# A minibinder for an RCC1 domain-containing protein

The target is an RCC1 domain-containing protein from Clostridioides difficile.

Target sequence: GSSSYGQLGLGDTAGKRVFTRMNVENIKDVVCGKMHVVVLKNDGTVWNSGNNSNGQLGLGDTTNRNVFTKVDIDNVKDVICGSSHTFIIKNDDTVWACGLNTSGQLGLGDTTNKNVFTKVDIDNVK

Starting binder: MNELLMLFYKVVEENPKASHKSKAKFMRKILEAVQKVDTFEEALEKFDENAEEFRRDVAEDLAQ

Here is the predicted structure of the unmutated complex.
């Protein structure tokens, strides 16, 4: 019904809450991992929220975000999520990754988590 | 702090077998719907409608 979330202690909307817009417009794509969300806007910017304990939001830290937060990266044409990691593809077709890496999930040749988007070397054939 | 975003993650935690695609669809619908409303009560109503759809999607996926 219309009040299904009032019972969660969030139903006192007459009180002290101000409706905060999510600040995400002109959406090109939305992808999700297990507990994080990545939004790609039509202008090539990326905005993330959710769990960040493994650096999967690419924000330079491991602090969770409960608002969509702009990532310091531009010219993104595509986004892909794993469970606790994130890939982006830039307009120049380079691939960048962040997040959980203890099993080598980011394809970077190591097992260290990355909290900033780090370029994946997929042309290392020479 | 964004209350609807917190509610989204709560619903997702309650449905741990939901696909990444179903979660992305749920979030996209919330983002689109809340652009059209001015109050938290209206936003909650839209959230509720989309959460019910999300739960049905998850139930259908698991019943295959």
């Amino acid at each position: 019904g219309s009040s299904s979330y009032g019972q969660l202690g969030l139903g006192d909307t007459a009180g002290k809450r101000v409706f905060t817009r999510m600040n995400v417009e002109n959406i090109k794509d939305v992808v999700c991992g297990k507990m994080h969300v990545v939004v790609l806007k039509n202008d090539g910017t990326v905005w993330n929220s959710g769990n960040n304990s493994n650096g999967q939001l690419g924000l330079g830290d491991t602090t969770n975000r409960n608002v969509f937060t702009k990532v310091d990266i531009d010219n993104v044409k595509d986004v892909i999520c794993g469970s606790s990691h994130t890939f982006i593809i830039k307009n120049d077709d380079t691939v960048w990754a962040c997040g959980l890496n203890t099993s080598g999930q980011l394809g970077l040749g190591d097992t260290t988590n990355k909290n900033v988007f780090t370029k994946v070397d997929i042309d290392n054939v020479k | 702090m964004n209350e609807l975003l917190m509610l989204f993650y709560k619903v997702v935690e309650e449905n741990p077998k939901a696909s990444h695609k179903s979660k992305a669809k749920f979030m996209r619908k919330i983002l689109e719907a809340v652009q059209k409303v001015d109050t938290f009560e209206e936003a909650l109503e839209k959230f509720d409608e989309n959460a019910e759809e999300f739960r049905r999607d998850v139930a259908e996926d698991l019943a295959q």

Every structure and outcome here reflects how a computer model sees the interface, and none comes from a lab measurement.

## The binder's first helix

The first design makes the change Glu3Arg, at a binder glutamate that packs against the target's Leu10. Against the target, the variant is predicted to perform worse than the starting binder. Arg3 reaches the target's Tyr5 instead, packing and hydrogen bonding there, while the binder's Asn2 loses its backbone hydrogen bond to the target's Asn66. The longer, oppositely charged side chain may unsettle the start of the helix. The starting binder remains the working design.

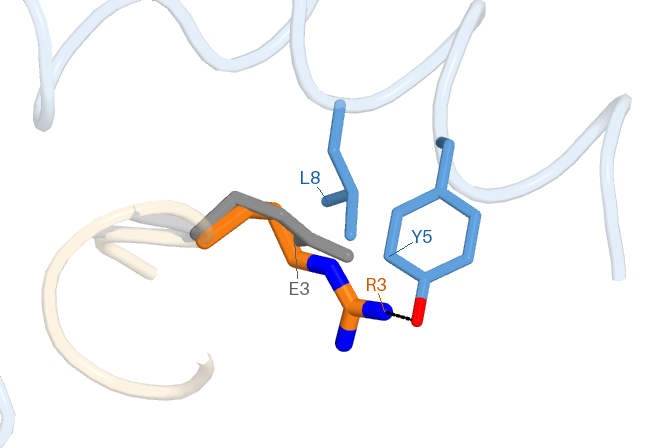
Glu3Arg near the target's Tyr5 and Leu8, with the old side chain in gray, the new one in orange and target residues in blue. Each close-up shows one of several predicted models, with close polar atoms joined by dashes; the text follows the consensus of the predictions, so the two can differ.

Tyr9Leu replaces a tyrosine that packs against the target's Met35, His36, Val37, Ser49 and Gly50, and hydrogen bonds to the backbone of the last three and to the Ser49 side chain. Set against the working design, this variant is a weaker predicted binder. Leucine still finds the target's Cys32, Met35, His36 and Val37, but the binder takes a different pose. Tyrosine's ring and hydroxyl probably fix the orientation in a way a plain hydrocarbon cannot, so Tyr9 stays.

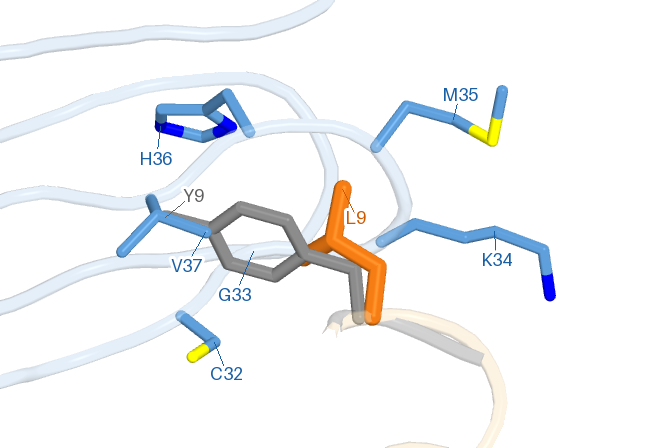
Tyr9Leu beside the target's stretch from Cys32 to Val37.

## The third helix and the target's Phe19

In the binder's third helix, Phe40Trp enlarges a ring that rests on the target's Phe19. The change improves predicted binding. Trp40 keeps that contact and adds the target's Arg17, and the binder's Leu4 and Val34 now touch Phe19 too. The broader indole ring likely covers this loop better, since it suits both an aromatic neighbor and the long side chain of arginine. Trp40 joins the working design.

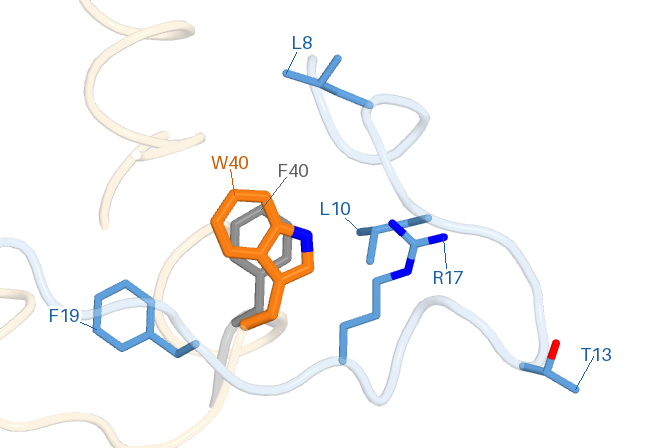
Phe40Trp with the target's Leu8, Leu10, Thr13, Arg17 and Phe19.

## The inner face of the first helix

The binder's Leu5 nestles among the target's Met22, Ser49, Asn66, Val67 and Phe68, and Leu5Met swaps it for an unbranched side chain. The variant is predicted to perform far worse than the working design. No reliable pose emerges, so there are no new contacts to read. Methionine is hydrophobic too, which suggests that the site depends on leucine's compact, branched shape.

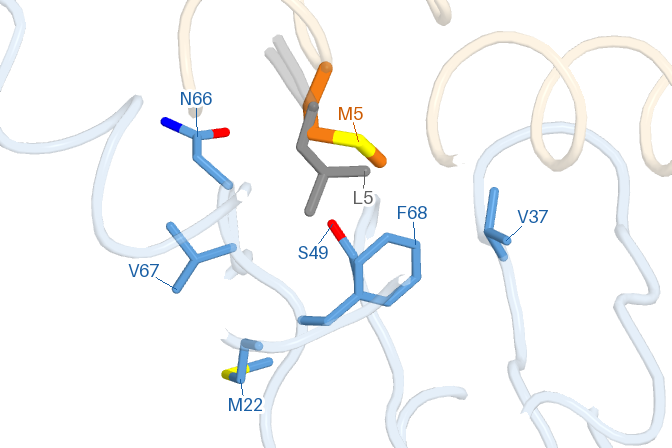
Leu5Met with the target's Met22, Val37, Ser49, Asn66, Val67 and Phe68.

Leu5Phe puts an aromatic ring in place of the same leucine, within the same cluster of target residues. Compared with the working design, it is expected to be a far weaker binder. Again the model cannot place the binder with confidence. A rigid ring may be too large for the space, and with neither substitute fitting, Leu5 is retained.

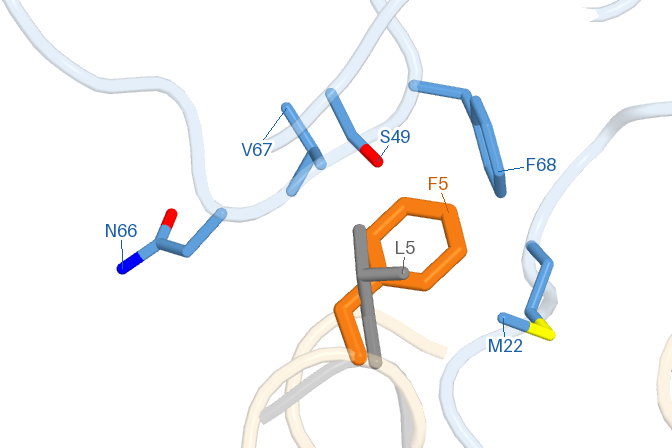
Leu5Phe overlaid on the working design's pose, near the target's Met22, Ser49, Asn66, Val67 and Phe68.

Farther along the helix, Glu13Phe replaces a glutamate that only grazes the target's Met35. The change has essentially no effect on predicted binding. Phe13 does pack against Met35, a chemically reasonable pairing, but a contact at the rim of the interface may bury too little to matter. The working design keeps Glu13.

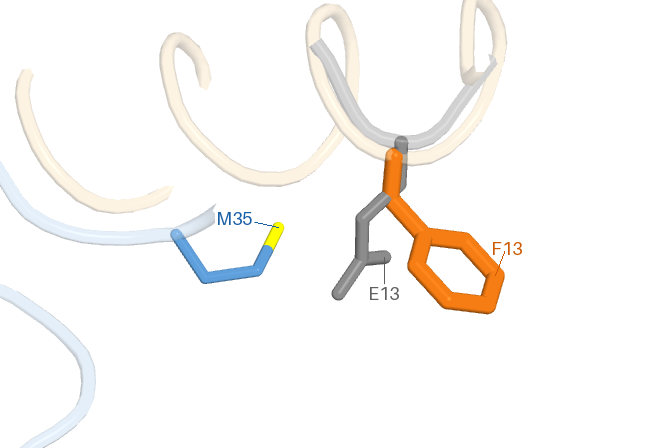
Glu13Phe next to the target's Met35.

Phe8Arg brings a charge to a binder position that packs on the target's Val37. Against the target, the variant is modelled to perform far worse than the working design. Its placement becomes uncertain. The likely cost is losing a nonpolar ring and pushing a charged group against valine, which cannot compensate it for the water it sheds. Phe8 stays.

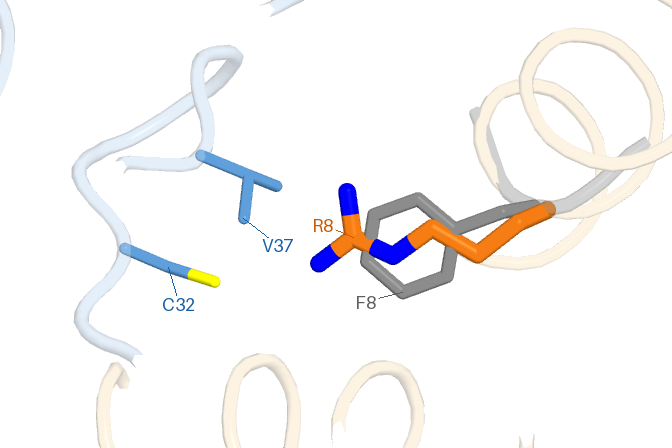
Phe8Arg overlaid on the working design's pose, beside the target's Cys32 and Val37.

## The second helix

Near the end of the binder's second helix, Val34 packs on the target's Phe19, and its backbone hydrogen bonds to the target's Arg21. The Val34Trp variant, set against the working design, is a far weaker predicted binder. The model finds no dependable arrangement for the complex. A bulky, rigid indole probably cannot fit where the helix meets this target loop, and the change is dropped.

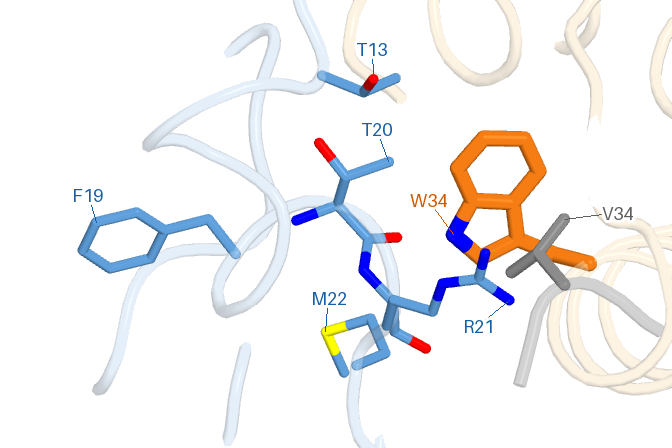
Val34Trp with the target's Thr13, Phe19, Thr20, Arg21 and Met22.

Lys23Leu replaces a binder lysine that packs on the target's Cys32 and hydrogen bonds to the backbone of Gly33 and Lys34. The change strengthens predicted binding. Leu23 keeps the Cys32 contact and gives up the hydrogen bonds, so the contacts alone do not explain the gain. Leucine may be a better nonpolar cover for the cysteine, and it removes a positive charge near the target's Lys34. Leu23 is carried forward alongside Trp40.

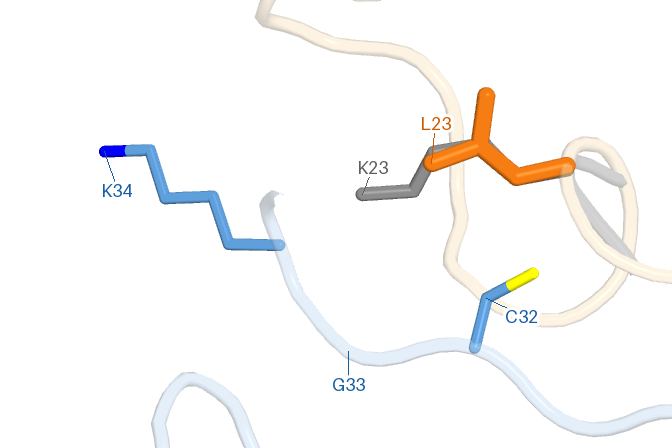
Lys23Leu against the target's Cys32, Gly33 and Lys34.

Val34Gln changes a valine whose only steady contact at this point is the target's Phe19. The variant is predicted to perform better than the working design. Gln34 packs on the target's Phe19, Arg21 and Met22, hydrogen bonds to the Met22 backbone, and bonds through its own backbone to Arg21. The binder's Ile30 also reaches Met22, although its Ala24 lets go of the target's Val30 to Cys32. A slender side chain with a neutral polar tip seems well suited to lying along exposed backbone. Gln34 enters the working design.

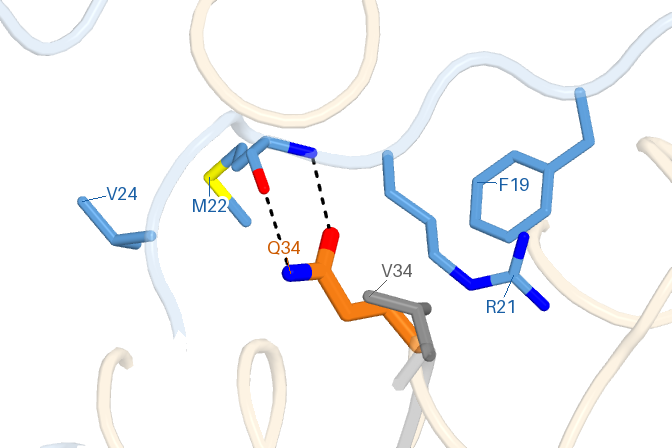
Val34Gln with the target's Phe19, Arg21, Met22 and Val24.

The binder's Arg28 forms a salt bridge with the target's Asp29, and both packs on Val30 and hydrogen bonds to its backbone. The Arg28Val variant is predicted to be an equivalent binder to the working design. Val28 keeps only the packing on Val30. The polar contacts probably add little because water competes well for them at an exposed edge. Arg28 remains.

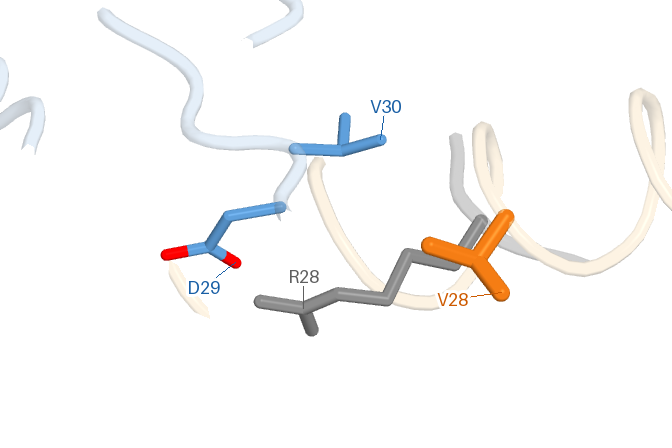
Arg28Val beside the target's Asp29 and Val30.

## Where the second and third helices meet

Glu41Ile alters a glutamate in the binder's third helix that just brushes the target's Gly15. The change greatly weakens predicted binding. Ile41 makes no lasting contact, and the pose shifts. The binder's Asn2 loses hydrogen bonds to the target's Arg21 and Asn66, and its Glu3 loses a salt bridge to the target's Arg17. Local contacts do not explain this, though an exposed, beta-branched hydrophobic residue could disturb the helix. Glu41 is kept.

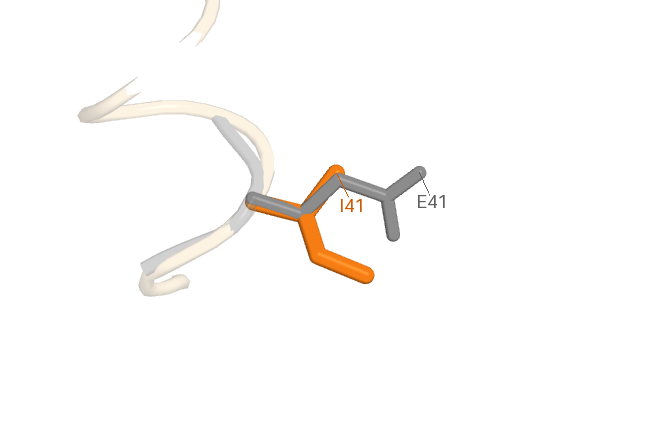
Glu41Ile in an overlay of the two binders, with no target residue close enough to draw.

Gln34Tyr replaces the glutamine that lies along the target's Phe19, Arg21 and Met22 and bonds to the backbone there. The variant is expected to perform far worse than the working design. Tyr34 packs on Phe19 through Met22 and hydrogen bonds to the Thr20 backbone, but the Met22 bond is gone. The binder's Asn2 also loses its bonds to the target's Thr20, Arg21 and Asn66. As with tryptophan, a large ring seems to crowd this spot, so Gln34 stays.

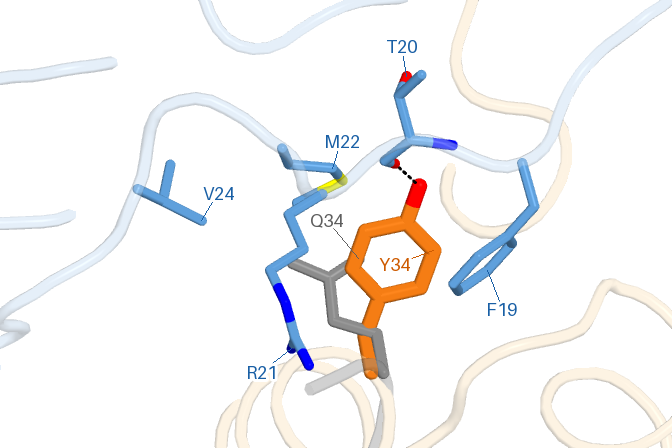
Gln34Tyr with the target's Phe19, Thr20, Arg21, Met22 and Val24.

Trp40Phe restores the original ring at a binder position that now touches the target's Leu10, Arg17 and Phe19. Set against the working design, the variant is a weaker predicted binder. Phe40 keeps those partners and adds the target's Leu8 and Ala14, while the binder's Gln34 slips off Phe19. Touching more residues need not mean fitting better, and tryptophan's larger face probably fills the site more fully. Trp40 is retained.

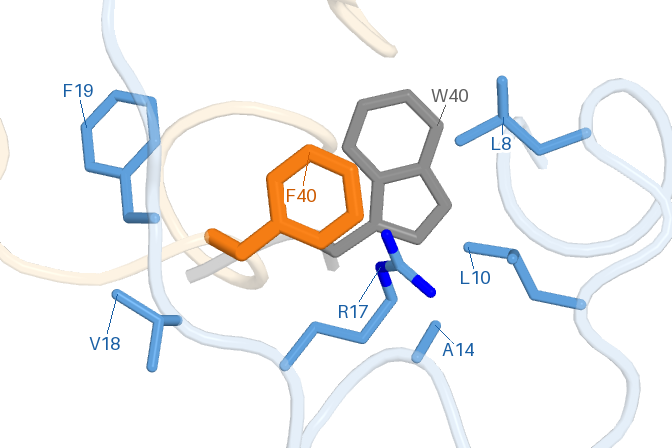
Trp40Phe among the target's Leu8, Leu10, Ala14, Arg17, Val18 and Phe19.

## Across the target's loops and strands

Early in the binder's second helix, His20 packs on the target's Cys32, Gly33, Gly82 and Ser83. His20Phe leaves predicted binding about the same. Phe20 holds these contacts and adds the target's Lys34. Elsewhere the binder gains some packing along its first helix but loses the salt bridge from its Glu3 to the target's Arg17. Either flat ring appears able to cover these small residues, and His20 stays.

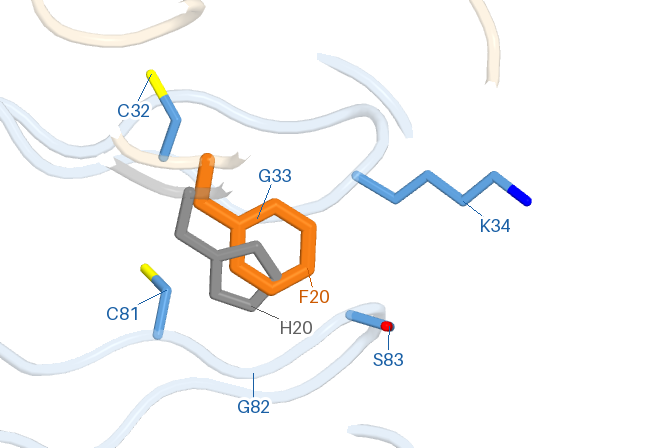
His20Phe with the target's Cys32, Gly33, Lys34, Cys81, Gly82 and Ser83.

Gln34Glu keeps the shape of the side chain lying on the target's Phe19, Arg21 and Met22 but adds a negative charge. The variant is predicted to perform worse than the working design. Glu34 retains the hydrogen bonds and the packing on Arg21 and Met22, yet forms no salt bridge with Arg21. It loses Phe19, and the binder's Ile30 loses Met22. A carboxylate likely costs more to bury here than a neutral amide, so Gln34 remains.

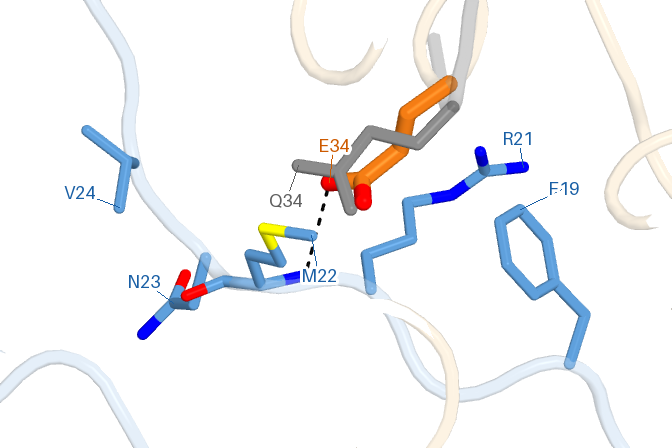
Gln34Glu with the target's Phe19, Arg21, Met22, Asn23 and Val24.

Arg28Ala trims away the binder side chain that reaches the target's Asp29 and Val30. The variant is modelled as binding about as well as the working design. Ala28 has no steady contact with the target, and the binder's Gln34 no longer packs on Phe19. Together with the valine result, this suggests that position 28 contributes little. The working design is unchanged.

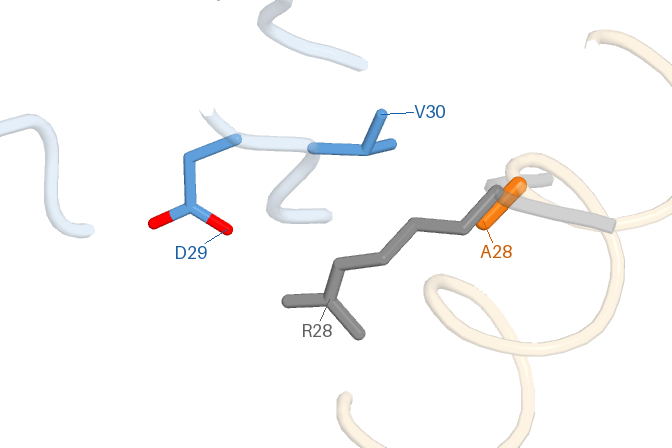
Arg28Ala beside the target's Asp29 and Val30.

Leu23Phe enlarges a binder leucine that now packs on the target's Cys32 and Lys34. The change weakens predicted binding. Phe23 touches only Cys32. The binder's Ala24 gains the target's Val31, but its His20 loses Gly82 and its Gln34 loses Phe19. The ring may nudge the second helix out of place, which would make size matter here as well as hydrophobicity. Leu23 is kept.

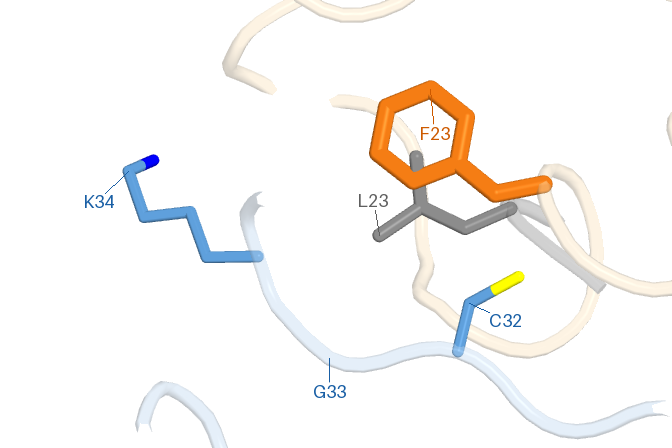
Leu23Phe against the target's Cys32, Gly33 and Lys34.

Tyr9Gln replaces the binder tyrosine that packs and hydrogen bonds between the target's Met35 to Val37 stretch and its Ser49 and Gly50. The variant is predicted to perform far worse than the working design. Gln9 scarcely reaches Met35, and the binder's Leu5 loses the target's Ser49 and Asn66. Leucine offered packing without a polar tip, and glutamine offers a polar tip without a ring. The site appears to need both, and Tyr9 stays.

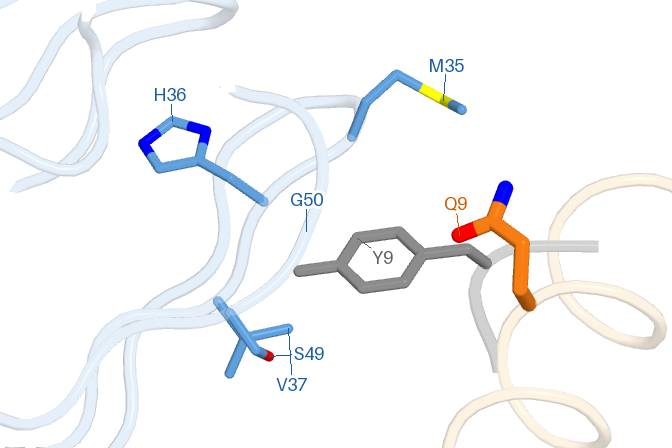
Tyr9Gln with the target's Met35, His36, Val37, Ser49 and Gly50.

## The whole interface

The best design overall carries Lys23Leu, Val34Gln and Phe40Trp. It is predicted to bind far better than the starting binder, with a confidently modelled interface.

Final binder: MNELLMLFYKVVEENPKASHKSLAKFMRKILEAQQKVDTWEEALEKFDENAEEFRRDVAEDLAQ

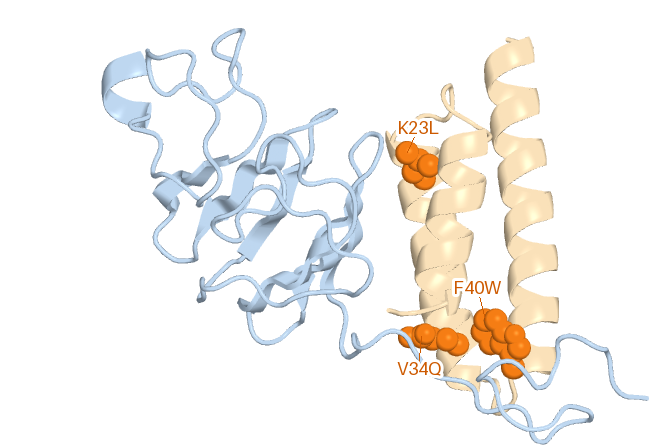
The final complex, with the target in pale blue, the binder in pale orange and the changed side chains as orange spheres.

The predictions favor a precisely fitted first helix. That means a branched leucine at binder position 5 among the target's Met22, Val67 and Phe68, a nonpolar ring at 8 against its Val37, and tyrosine at 9 to combine packing with hydrogen bonds around its Ser49 and Gly50. The binder's Asn2 also looks worth protecting, as several weaker designs lose its backbone contacts.

On the other helices, they favor a medium-sized aliphatic residue at 23 over the target's Cys32, a slim, neutral glutamine at 34 along its Phe19 to Met22, and a broad tryptophan at 40 against its Arg17 and Phe19. Binder positions 13, 20 and 28 tolerate the changes tried without gaining from them.

The predictions argue against aromatic rings at binder positions 5, 23 and 34, methionine at 5, arginine at 3 or 8, a negative charge at 34, and isoleucine in place of Glu41, even though that glutamate hardly meets the target.